# Designing a minibinder against a frog assembly complex protein

The target was distal membrane-arm assembly complex protein 2-like isoform X3, from Anura, the frogs and toads. The sequence used may represent a single domain. Its binding site was a mostly helical surface where nonpolar side chains lay among charged ones.

Target sequence: MAAPRLMQSVRALPAAGRGCLRSSSTISSSHPKQTVLKYLREKVSAAPTVRKWRQEIGFWVRKNKNELYLEMEGSHGKYAAAAHYTLKMGGGVRFHGHPEWFRPDRLGRYTWDFLRHKDVPIECVDLSGSVATYDGLSNIVKLRELRELNLSRCAYIDDWALSRLHVWKDSLEVLSLAGCLRVTERGLASLHHLRNLKHLDVSDLPAVSHKGLVMILMEEMLPACEIVGIDYTDGLYTEDQPASPEPVI

The starting binder, 67 residues long: NKERIRRIIRKALSVAEEYDGDDEAELVDKIWEAVEDEVKNDDDDDDDDLLKIIIFIIRFVIRIISR

Co-folded model of the target and the binder:
Amino acid sequence: MAAPRLMQSVRALPAAGRGCLRSSSTISSSHPKQTVLKYLREKVSAAPTVRKWRQEIGFWVRKNKNELYLEMEGSHGKYAAAAHYTLKMGGGVRFHGHPEWFRPDRLGRYTWDFLRHKDVPIECVDLSGSVATYDGLSNIVKLRELRELNLSRCAYIDDWALSRLHVWKDSLEVLSLAGCLRVTERGLASLHHLRNLKHLDVSDLPAVSHKGLVMILMEEMLPACEIVGIDYTDGLYTEDQPASPEPVI
Amino acid sequence: NKERIRRIIRKALSVAEEYDGDDEAELVDKIWEAVEDEVKNDDDDDDDDLLKIIIFIIRFVIRIISR
């Protein structure tokens, strides 16, 4: 009887007014913020699940950020559209022959200086930690010269998204999937097309089973590639392996 | 044991690379025929762990032809 109940210690206020809507008047005329606020208003009448609303707002924001930027492509070309998408996601791009990265500042702001390179191929794309999805990758698949792609910690990159990477079979040399929580061994099988891949980071992939066996499979599939992030002894036999005293260097 | 698993994987990949059909069941049969000799190199019994490993390998490899 002495166990504290978090539900009893939290006041049961109507969830609709608890902080999501305290300043609703400040975004009345912004296009995407107006749409989000209108959507929230429609859901407030059902009031029982703030957690469901957060999921739905998150989905809508993610879908909006991952839209195809056809107008930008038409006006300024495919490299500008890809750079715009990547920068909006908080990532970075690096152009052929130019050592500088174009990235947002720590406040997420970025200039349009990348338009100086609208005719220069993009060789590096960093989308790490972003909400990039299968659909959003449509903004970068035309980058035929892409050599480096960082998808580390992209929570919404899955096996379907990995099936799109074949477009870079002749160009991609460096790939990171570290911390992609939805990637399984089935998605890793689709990487066999990447004939020029020289470095692959597969650290922290919790949805991959039998990681030791998968590591061996990947090494035989991509024999010229340096693959990092998996201990050979992890998951080779069963999910419940005894602790091994043999660290892999 | 690790070298045995690598041999099995190489045989499975070789079969999948040479396969030009789209019948998944046929590919699975061809892979099994190519690797079954490695199972018979066991001393006495069907190794349940080795069979599970081979099934996993086959599932991984057949994804190659689906894309």

All the structures and binding outcomes described here came from computation, and none was measured.

At the start, the binder met the target with helices 1 and 3. From helix 1, Arg6 formed salt bridges with the target's Glu219 and Glu220, Arg10 also paired with Glu220, and Ile9 lay against Ile216, Leu217 and Glu220. From helix 3, Ile53, Phe56, Ile57 and Phe60 covered a largely nonpolar target patch that included Leu213, Val214, Leu217 and Met221. Farther along, the binder's Arg63 and Ile64 met the target's Arg186 and His192, respectively. Each round altered the current lead, meaning the best design up to that point, and was judged against it.

Round 1. The verdict on Arg6→Ser in the binder was reduced predicted binding. In helix 1, the arginine had rested against the target's Ile216 and Glu220 while pairing with Glu219 and Glu220. Serine, short and uncharged, only grazed Ile216 and Glu220, and the binder shifted on the target. Losing both reach and positive charge beside these acidic residues probably explained the decline. Arg6 was retained.

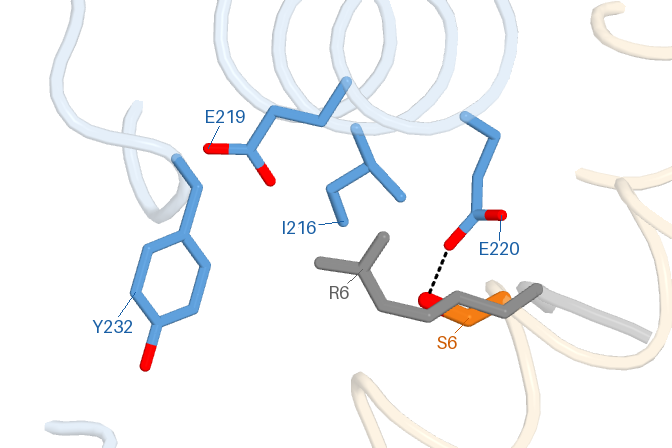
Arg6→Ser is shown near the target's Ile216, Glu219, Glu220 and Tyr232, with the old side chain gray, the new one orange and target residues blue. The close-ups each come from a single predicted structure, whose polar contacts are dashed; only those that persist from model to model count as bonds in the text.

Round 2. Arg6→Gln, Arg10→Tyr, Ile53→Leu and Arg67→Gln in the binder: predicted to bind far more poorly than the current lead. Arg6 and Arg10 had supplied the salt bridges to the target's glutamates, Ile53 had touched the target's Leu213, and the terminal Arg67 had lacked a steady partner. The variant could not be placed reliably, so its contacts were unknown. Removing the salt bridges was a plausible cause, but no single change could be blamed. All were discarded.

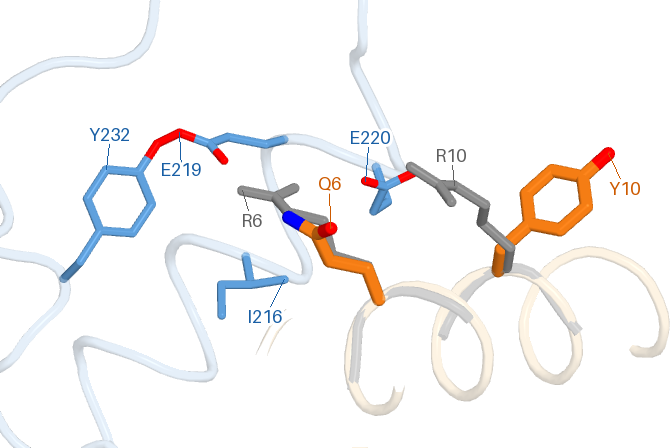
Arg6→Gln and Arg10→Tyr are overlaid on the earlier design's pose, beside the target's Ile216, Glu219, Glu220 and Tyr232.

Round 3. A change was made to the binder's helix 3: Arg63→Trp. The predicted outcome for binding was an improvement. Arg63 had pressed against the target's Arg186, bringing like charges together. Tryptophan kept that contact and also lay against the target's Glu185. It probably helped by removing repulsion while offering a broad ring to the carbon-rich stems of those side chains. Elsewhere, the binder's Arg67 came to touch the target's Ser190, though it also brought its own charge near Arg186. Trp63 was carried forward.

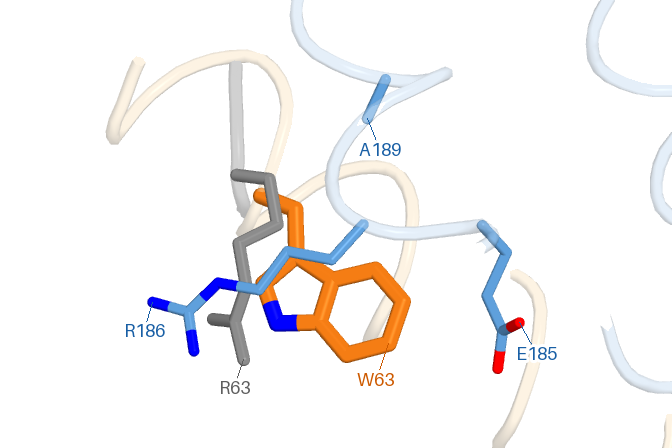
Arg63→Trp is shown with the target's Glu185, Arg186 and Ala189.

Round 4. The verdict on Phe56→Arg in the binder was sharply reduced predicted binding. From helix 3, the phenylalanine had contacted the target's Glu185, His210, Leu213, Val214 and Leu217. Arginine kept only His210 and Leu213, and the binder's Phe60 also lost touch with Glu185. A charged group is costly to bury against valine and leucine, which may be why arginine could not stand in for the ring. The current lead stayed as it was.

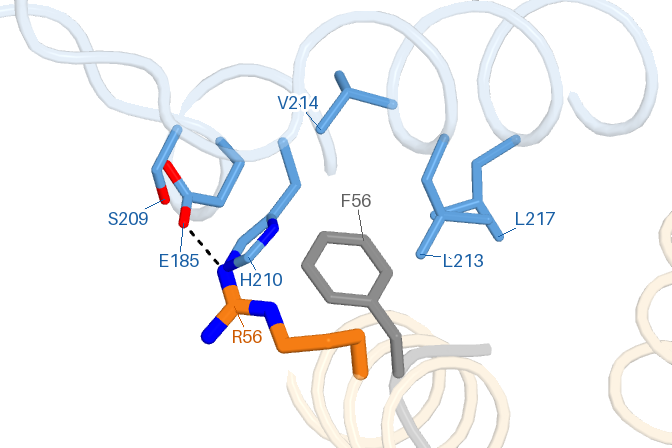
Phe56→Arg is shown among the target's Glu185, His210, Leu213, Val214 and Leu217.

Round 5. Ile9→Tyr, Ile53→Arg, Phe56→Arg and Ile64→Asn in the binder: expected to bind much more weakly than the current lead. Ile9 and Phe56 had shared the target's Leu217, Ile53 had met its Leu213 and Tyr237, and Ile64 had by now settled against its Ala189, His192 and Met221. No dependable bound arrangement emerged once these nonpolar residues became more polar or charged. Phe56→Arg had been very damaging alone, so the result said little about the other changes. None was kept.

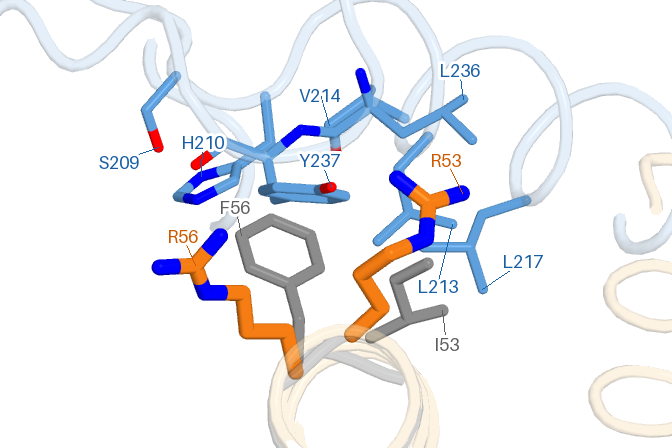
Phe56→Arg and Ile53→Arg are overlaid on the earlier design's pose, near the target's His210, Leu213, Val214, Leu217 and Tyr237.

Round 6. A change was made near the end of the binder's helix 3: Ile64→Met. The computed outcome for binding was an improvement. Isoleucine had touched the target's Ala189, His192 and Met221, whereas methionine kept only His192 and Met221. Elsewhere, the binder's Arg6 gained a hydrogen bond to the target's Tyr232. A flexible, unbranched side chain may have fitted more comfortably, but the local contacts did not explain the gain. Met64 became part of the current lead.

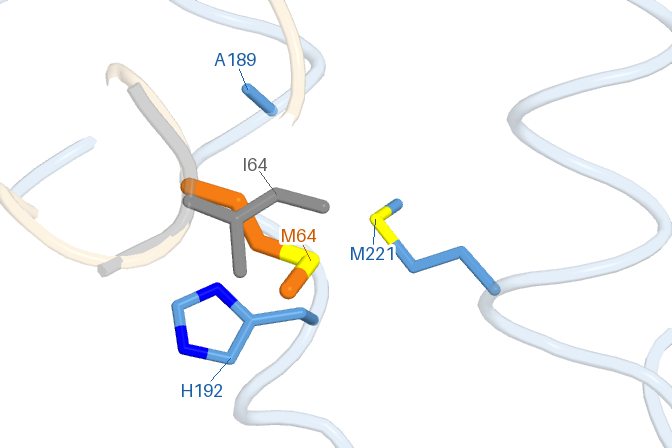
Ile64→Met is shown beside the target's Ala189, His192 and Met221.

Round 7. The verdict on Ile55→Ala in the binder was essentially unchanged predicted binding. Although this position adjoined Phe56 in helix 3, neither side chain made steady contact with the target. Successive residues in a helix point about 100 degrees apart, so neighbours can have very different roles. The binder shifted and its Arg6 lost the hydrogen bond to the target's Tyr232, at no evident cost. The current lead was left unchanged.

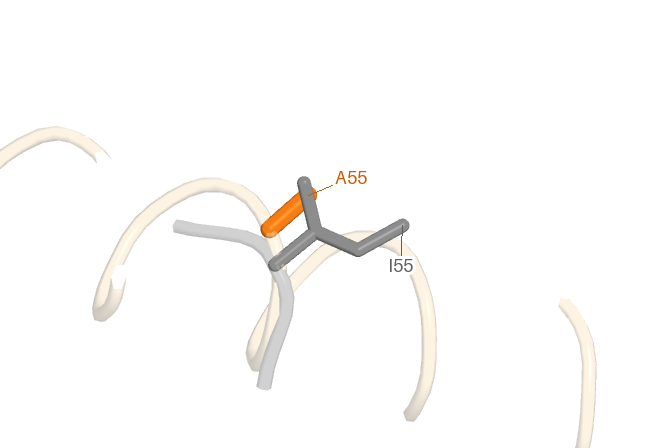
Ile55→Ala is shown with no target residue close enough to draw.

Round 8. Phe56→Glu in the binder: predicted to be a poorer binder than the current lead. Like arginine before it, glutamate held on to the target's His210 and Leu213 but gave up Glu185, Val214 and Leu217. The binder moved, and the hydrogen bond from its Arg6 to the target's Tyr232 disappeared. Since both signs of charge had fared badly here, the likeliest shared cause was the loss of the ring's nonpolar packing. Phe56 stayed.

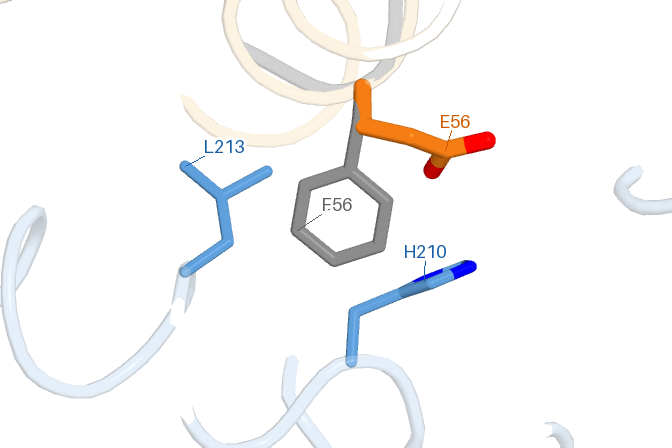
Phe56→Glu is shown with the target's His210 and Leu213, the old binder laid onto the new pose.

Round 9. Four changes were made to the binder: Lys2→Glu, Asp29→Asn, Ile55→Ala and Phe60→Trp. The modelled outcome for binding was an improvement. In helix 3, Phe60 had contacted the target's Ala189, Leu217 and Met221, and the larger tryptophan kept these while reaching Glu185, Leu188, Val214 and Met218. In helix 1, Lys2 had leaned on the target's Tyr232, whereas Glu2 met Ile216 and Leu236. Positions 29, in helix 2, and 55 had no steady target contact before or after. The binder's Leu13 and Met64 also picked up the target's Met221 and Ala189, respectively, while its Ile57 let go of Leu213. Fuller coverage of the nonpolar patch by Trp60 was an attractive explanation, but that change was never tested alone. All four were carried forward.

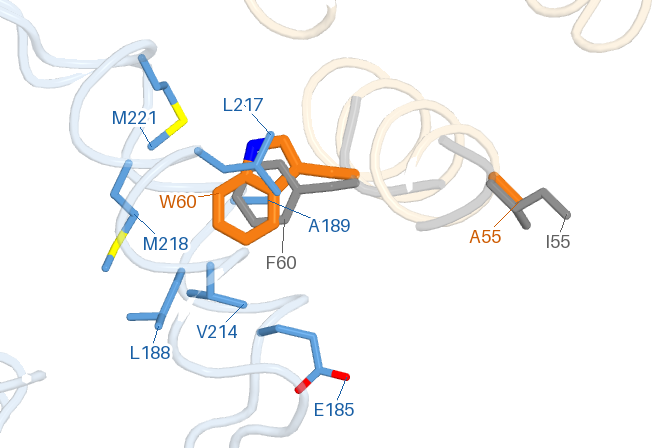
Phe60→Trp and Ile55→Ala are shown with the target's Glu185, Leu188, Ala189, Val214, Leu217, Met218 and Met221.

Round 10. The verdict on Arg6→Ile in the binder was greatly reduced predicted binding. The salt bridges to the target's Glu219 and Glu220 vanished along with the hydrogen bond to Tyr232, and isoleucine merely brushed Ile216 and Glu220. The binder's Glu2 also lost the target's Leu236. Neither a small polar residue nor a nonpolar one had replaced arginine successfully, suggesting that its length and charged tip mattered. The change was dropped.

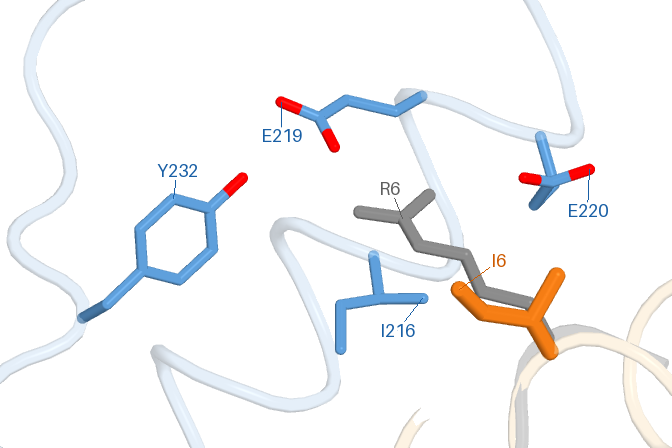
Arg6→Ile is shown near the target's Ile216, Glu219, Glu220 and Tyr232.

Round 11. Asn1→Lys, Arg6→Trp, Ile9→Thr and Trp63→His in the binder: predicted to bind far less well than the current lead. Asn1, at the chain's start, had hydrogen-bonded to the target's Tyr237, and Arg6 had paired with its Glu219 and Glu220. Ile9 had covered the target's Ile216 and Leu217, and Trp63 its Glu185 and Arg186. The variant's position was too uncertain for new contacts to be read. Losing Arg6 may have been enough, given earlier rounds, but the effects could not be separated. The current lead stood.

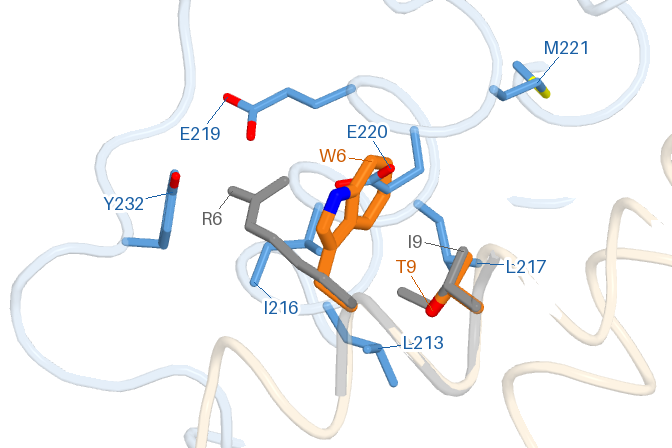
Arg6→Trp and Ile9→Thr are overlaid on the earlier design's pose, by the target's Ile216, Leu217, Glu219, Glu220 and Tyr232.

Round 12. A change was made to the binder's last residue: Arg67→His. The predicted outcome for binding was no appreciable difference. Arginine had only skimmed the target's Ser163, Ser190, His192 and His193. Histidine settled against Ser190 and made a backbone hydrogen bond with His193, while the binder's Ile5 gained contact with the target's Leu236. These additions brought no clear benefit, perhaps because ordering a loose chain end has its own cost. Arg67 remained.

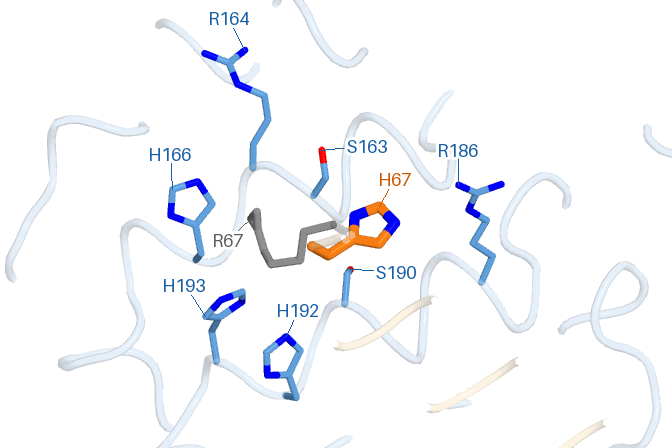
Arg67→His is shown near the target's Ser163, Arg186, Ser190, His192 and His193.

Round 13. The verdict on Asn41→Glu in the binder was little or no change in predicted binding. This position lay in helix 2, where neither residue engaged the target steadily. The added negative charge presumably had nothing nearby on the target to attract or repel, and it was not adopted.

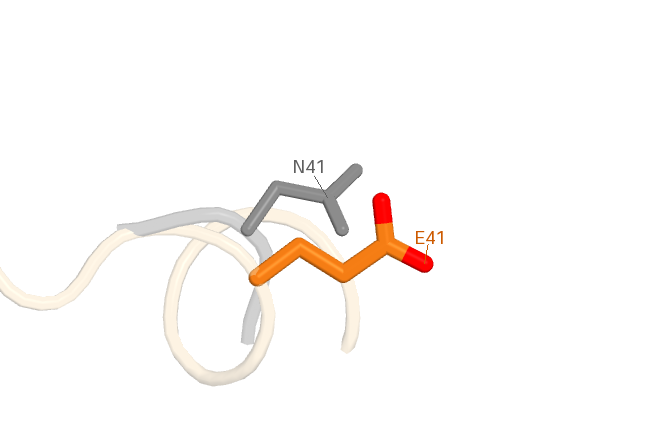
Asn41→Glu is shown with no target residue within drawing range.

Round 14. Arg59→Gln in the binder: expected to bind on par with the current lead. Despite sitting next to Trp60 in helix 3, neither the arginine nor the glutamine had a lasting target partner. That probably explained why this arginine was dispensable when Arg6 was not. The current lead kept Arg59.

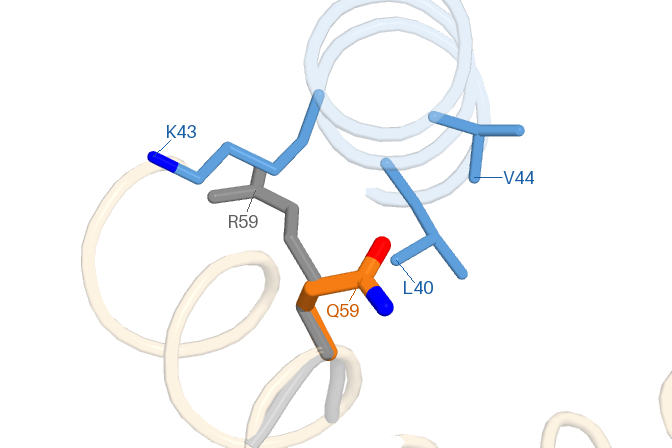
Arg59→Gln is shown with the target's Lys40-to-Val44 neighbourhood represented by Leu40, Lys43 and Val44, the old binder laid onto the new pose.

Round 15. A change was made to the binder's helix 2: Val28→Ala. Computed binding stayed about the same. Neither side chain held a steady contact with the target. At the interface, the binder's Ile5 gained the target's Leu236 while its Leu13 lost Met221, adjustments with no apparent net effect. Val28 was retained.

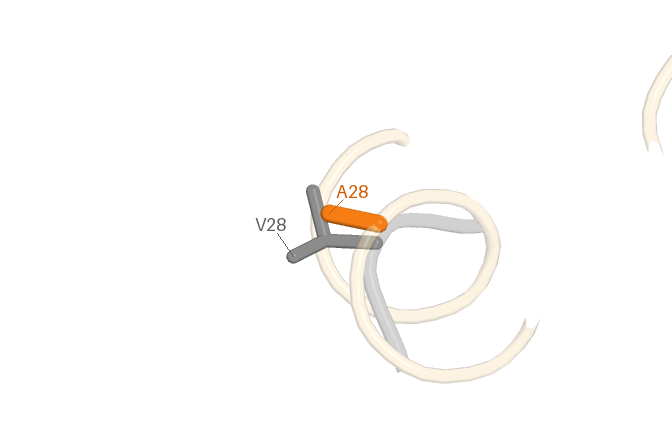
Val28→Ala is shown without target residues, none being near enough.

Round 16. The verdict on Ala25→Glu in the binder was effectively unchanged predicted binding. The longer, charged glutamate found no consistent target contact, just as alanine had not, which again suggested that helix 2 had little direct part in the interface. The change was set aside.

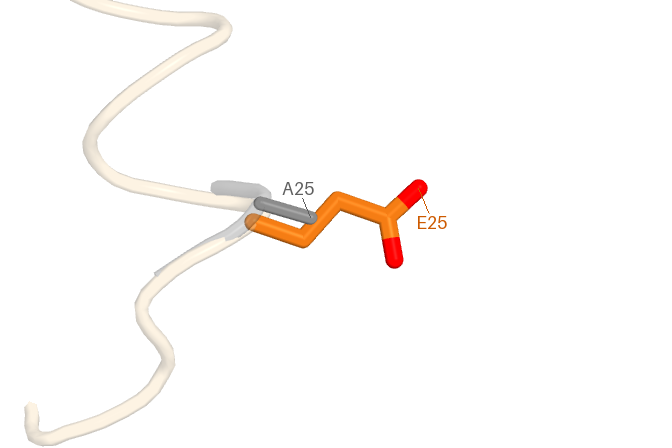
Ala25→Glu is shown with no target residue close enough to include.

Round 17. Ser14→Ala in the binder: predicted to bind about as well as the current lead. Neither residue at this helix 1 position made steady contact with the target, although the binder's Lys52 newly touched the target's Tyr237. Alanine generally favors a helix more than serine does, but no advantage appeared here, and Ser14 stayed.

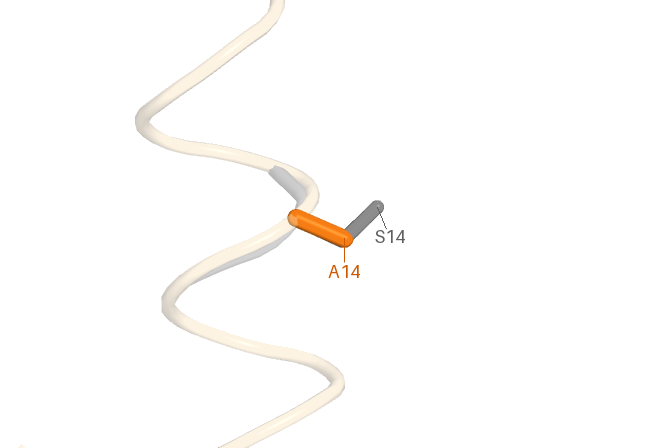
Ser14→Ala is shown with no target residue near enough to appear.

The best design overall came from round 9 and was predicted to bind far better than the start, with a confidently modelled interface. It carried Lys2→Glu, Asp29→Asn, Ile55→Ala, Phe60→Trp, Arg63→Trp and Ile64→Met.

Final sequence: NEERIRRIIRKALSVAEEYDGDDEAELVNKIWEAVEDEVKNDDDDDDDDLLKIIAFIIRWVIWMISR

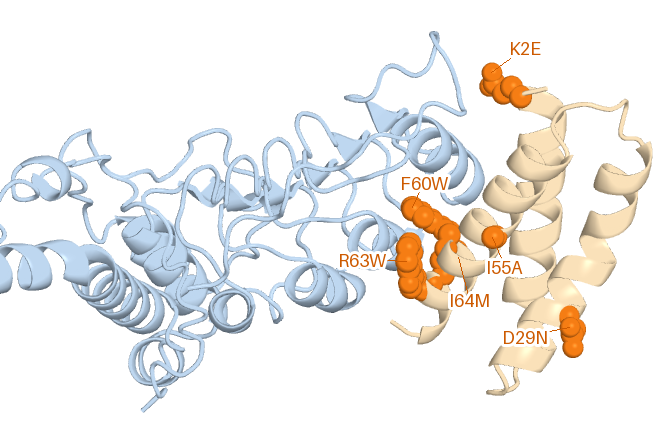
The whole final complex is shown with the target pale blue, the binder pale orange and the side chains that differ from the start as orange spheres.

Against this target, the predictions favored large nonpolar side chains along one face of the binder's helix 3. Phe56 and Trp60 covered the target's patch around Val214 and Leu217, supported by the binder's Ile9, Ile53 and Ile57, although the benefit of Trp60 was never isolated. Beside the target's Arg186, tryptophan was preferred to arginine at binder position 63, and beside His192 and Met221, methionine was preferred to isoleucine at position 64.

On helix 1, the predictions favored a long, positively charged arginine at position 6, facing the target's Glu219 and Glu220. The binder's Arg10 also paired with Glu220 but was not tested alone. Single changes away from the interface or at the last residue made little difference. The things to avoid were a charge of either sign at binder position 56, a positive charge at position 63, and the loss of Arg6.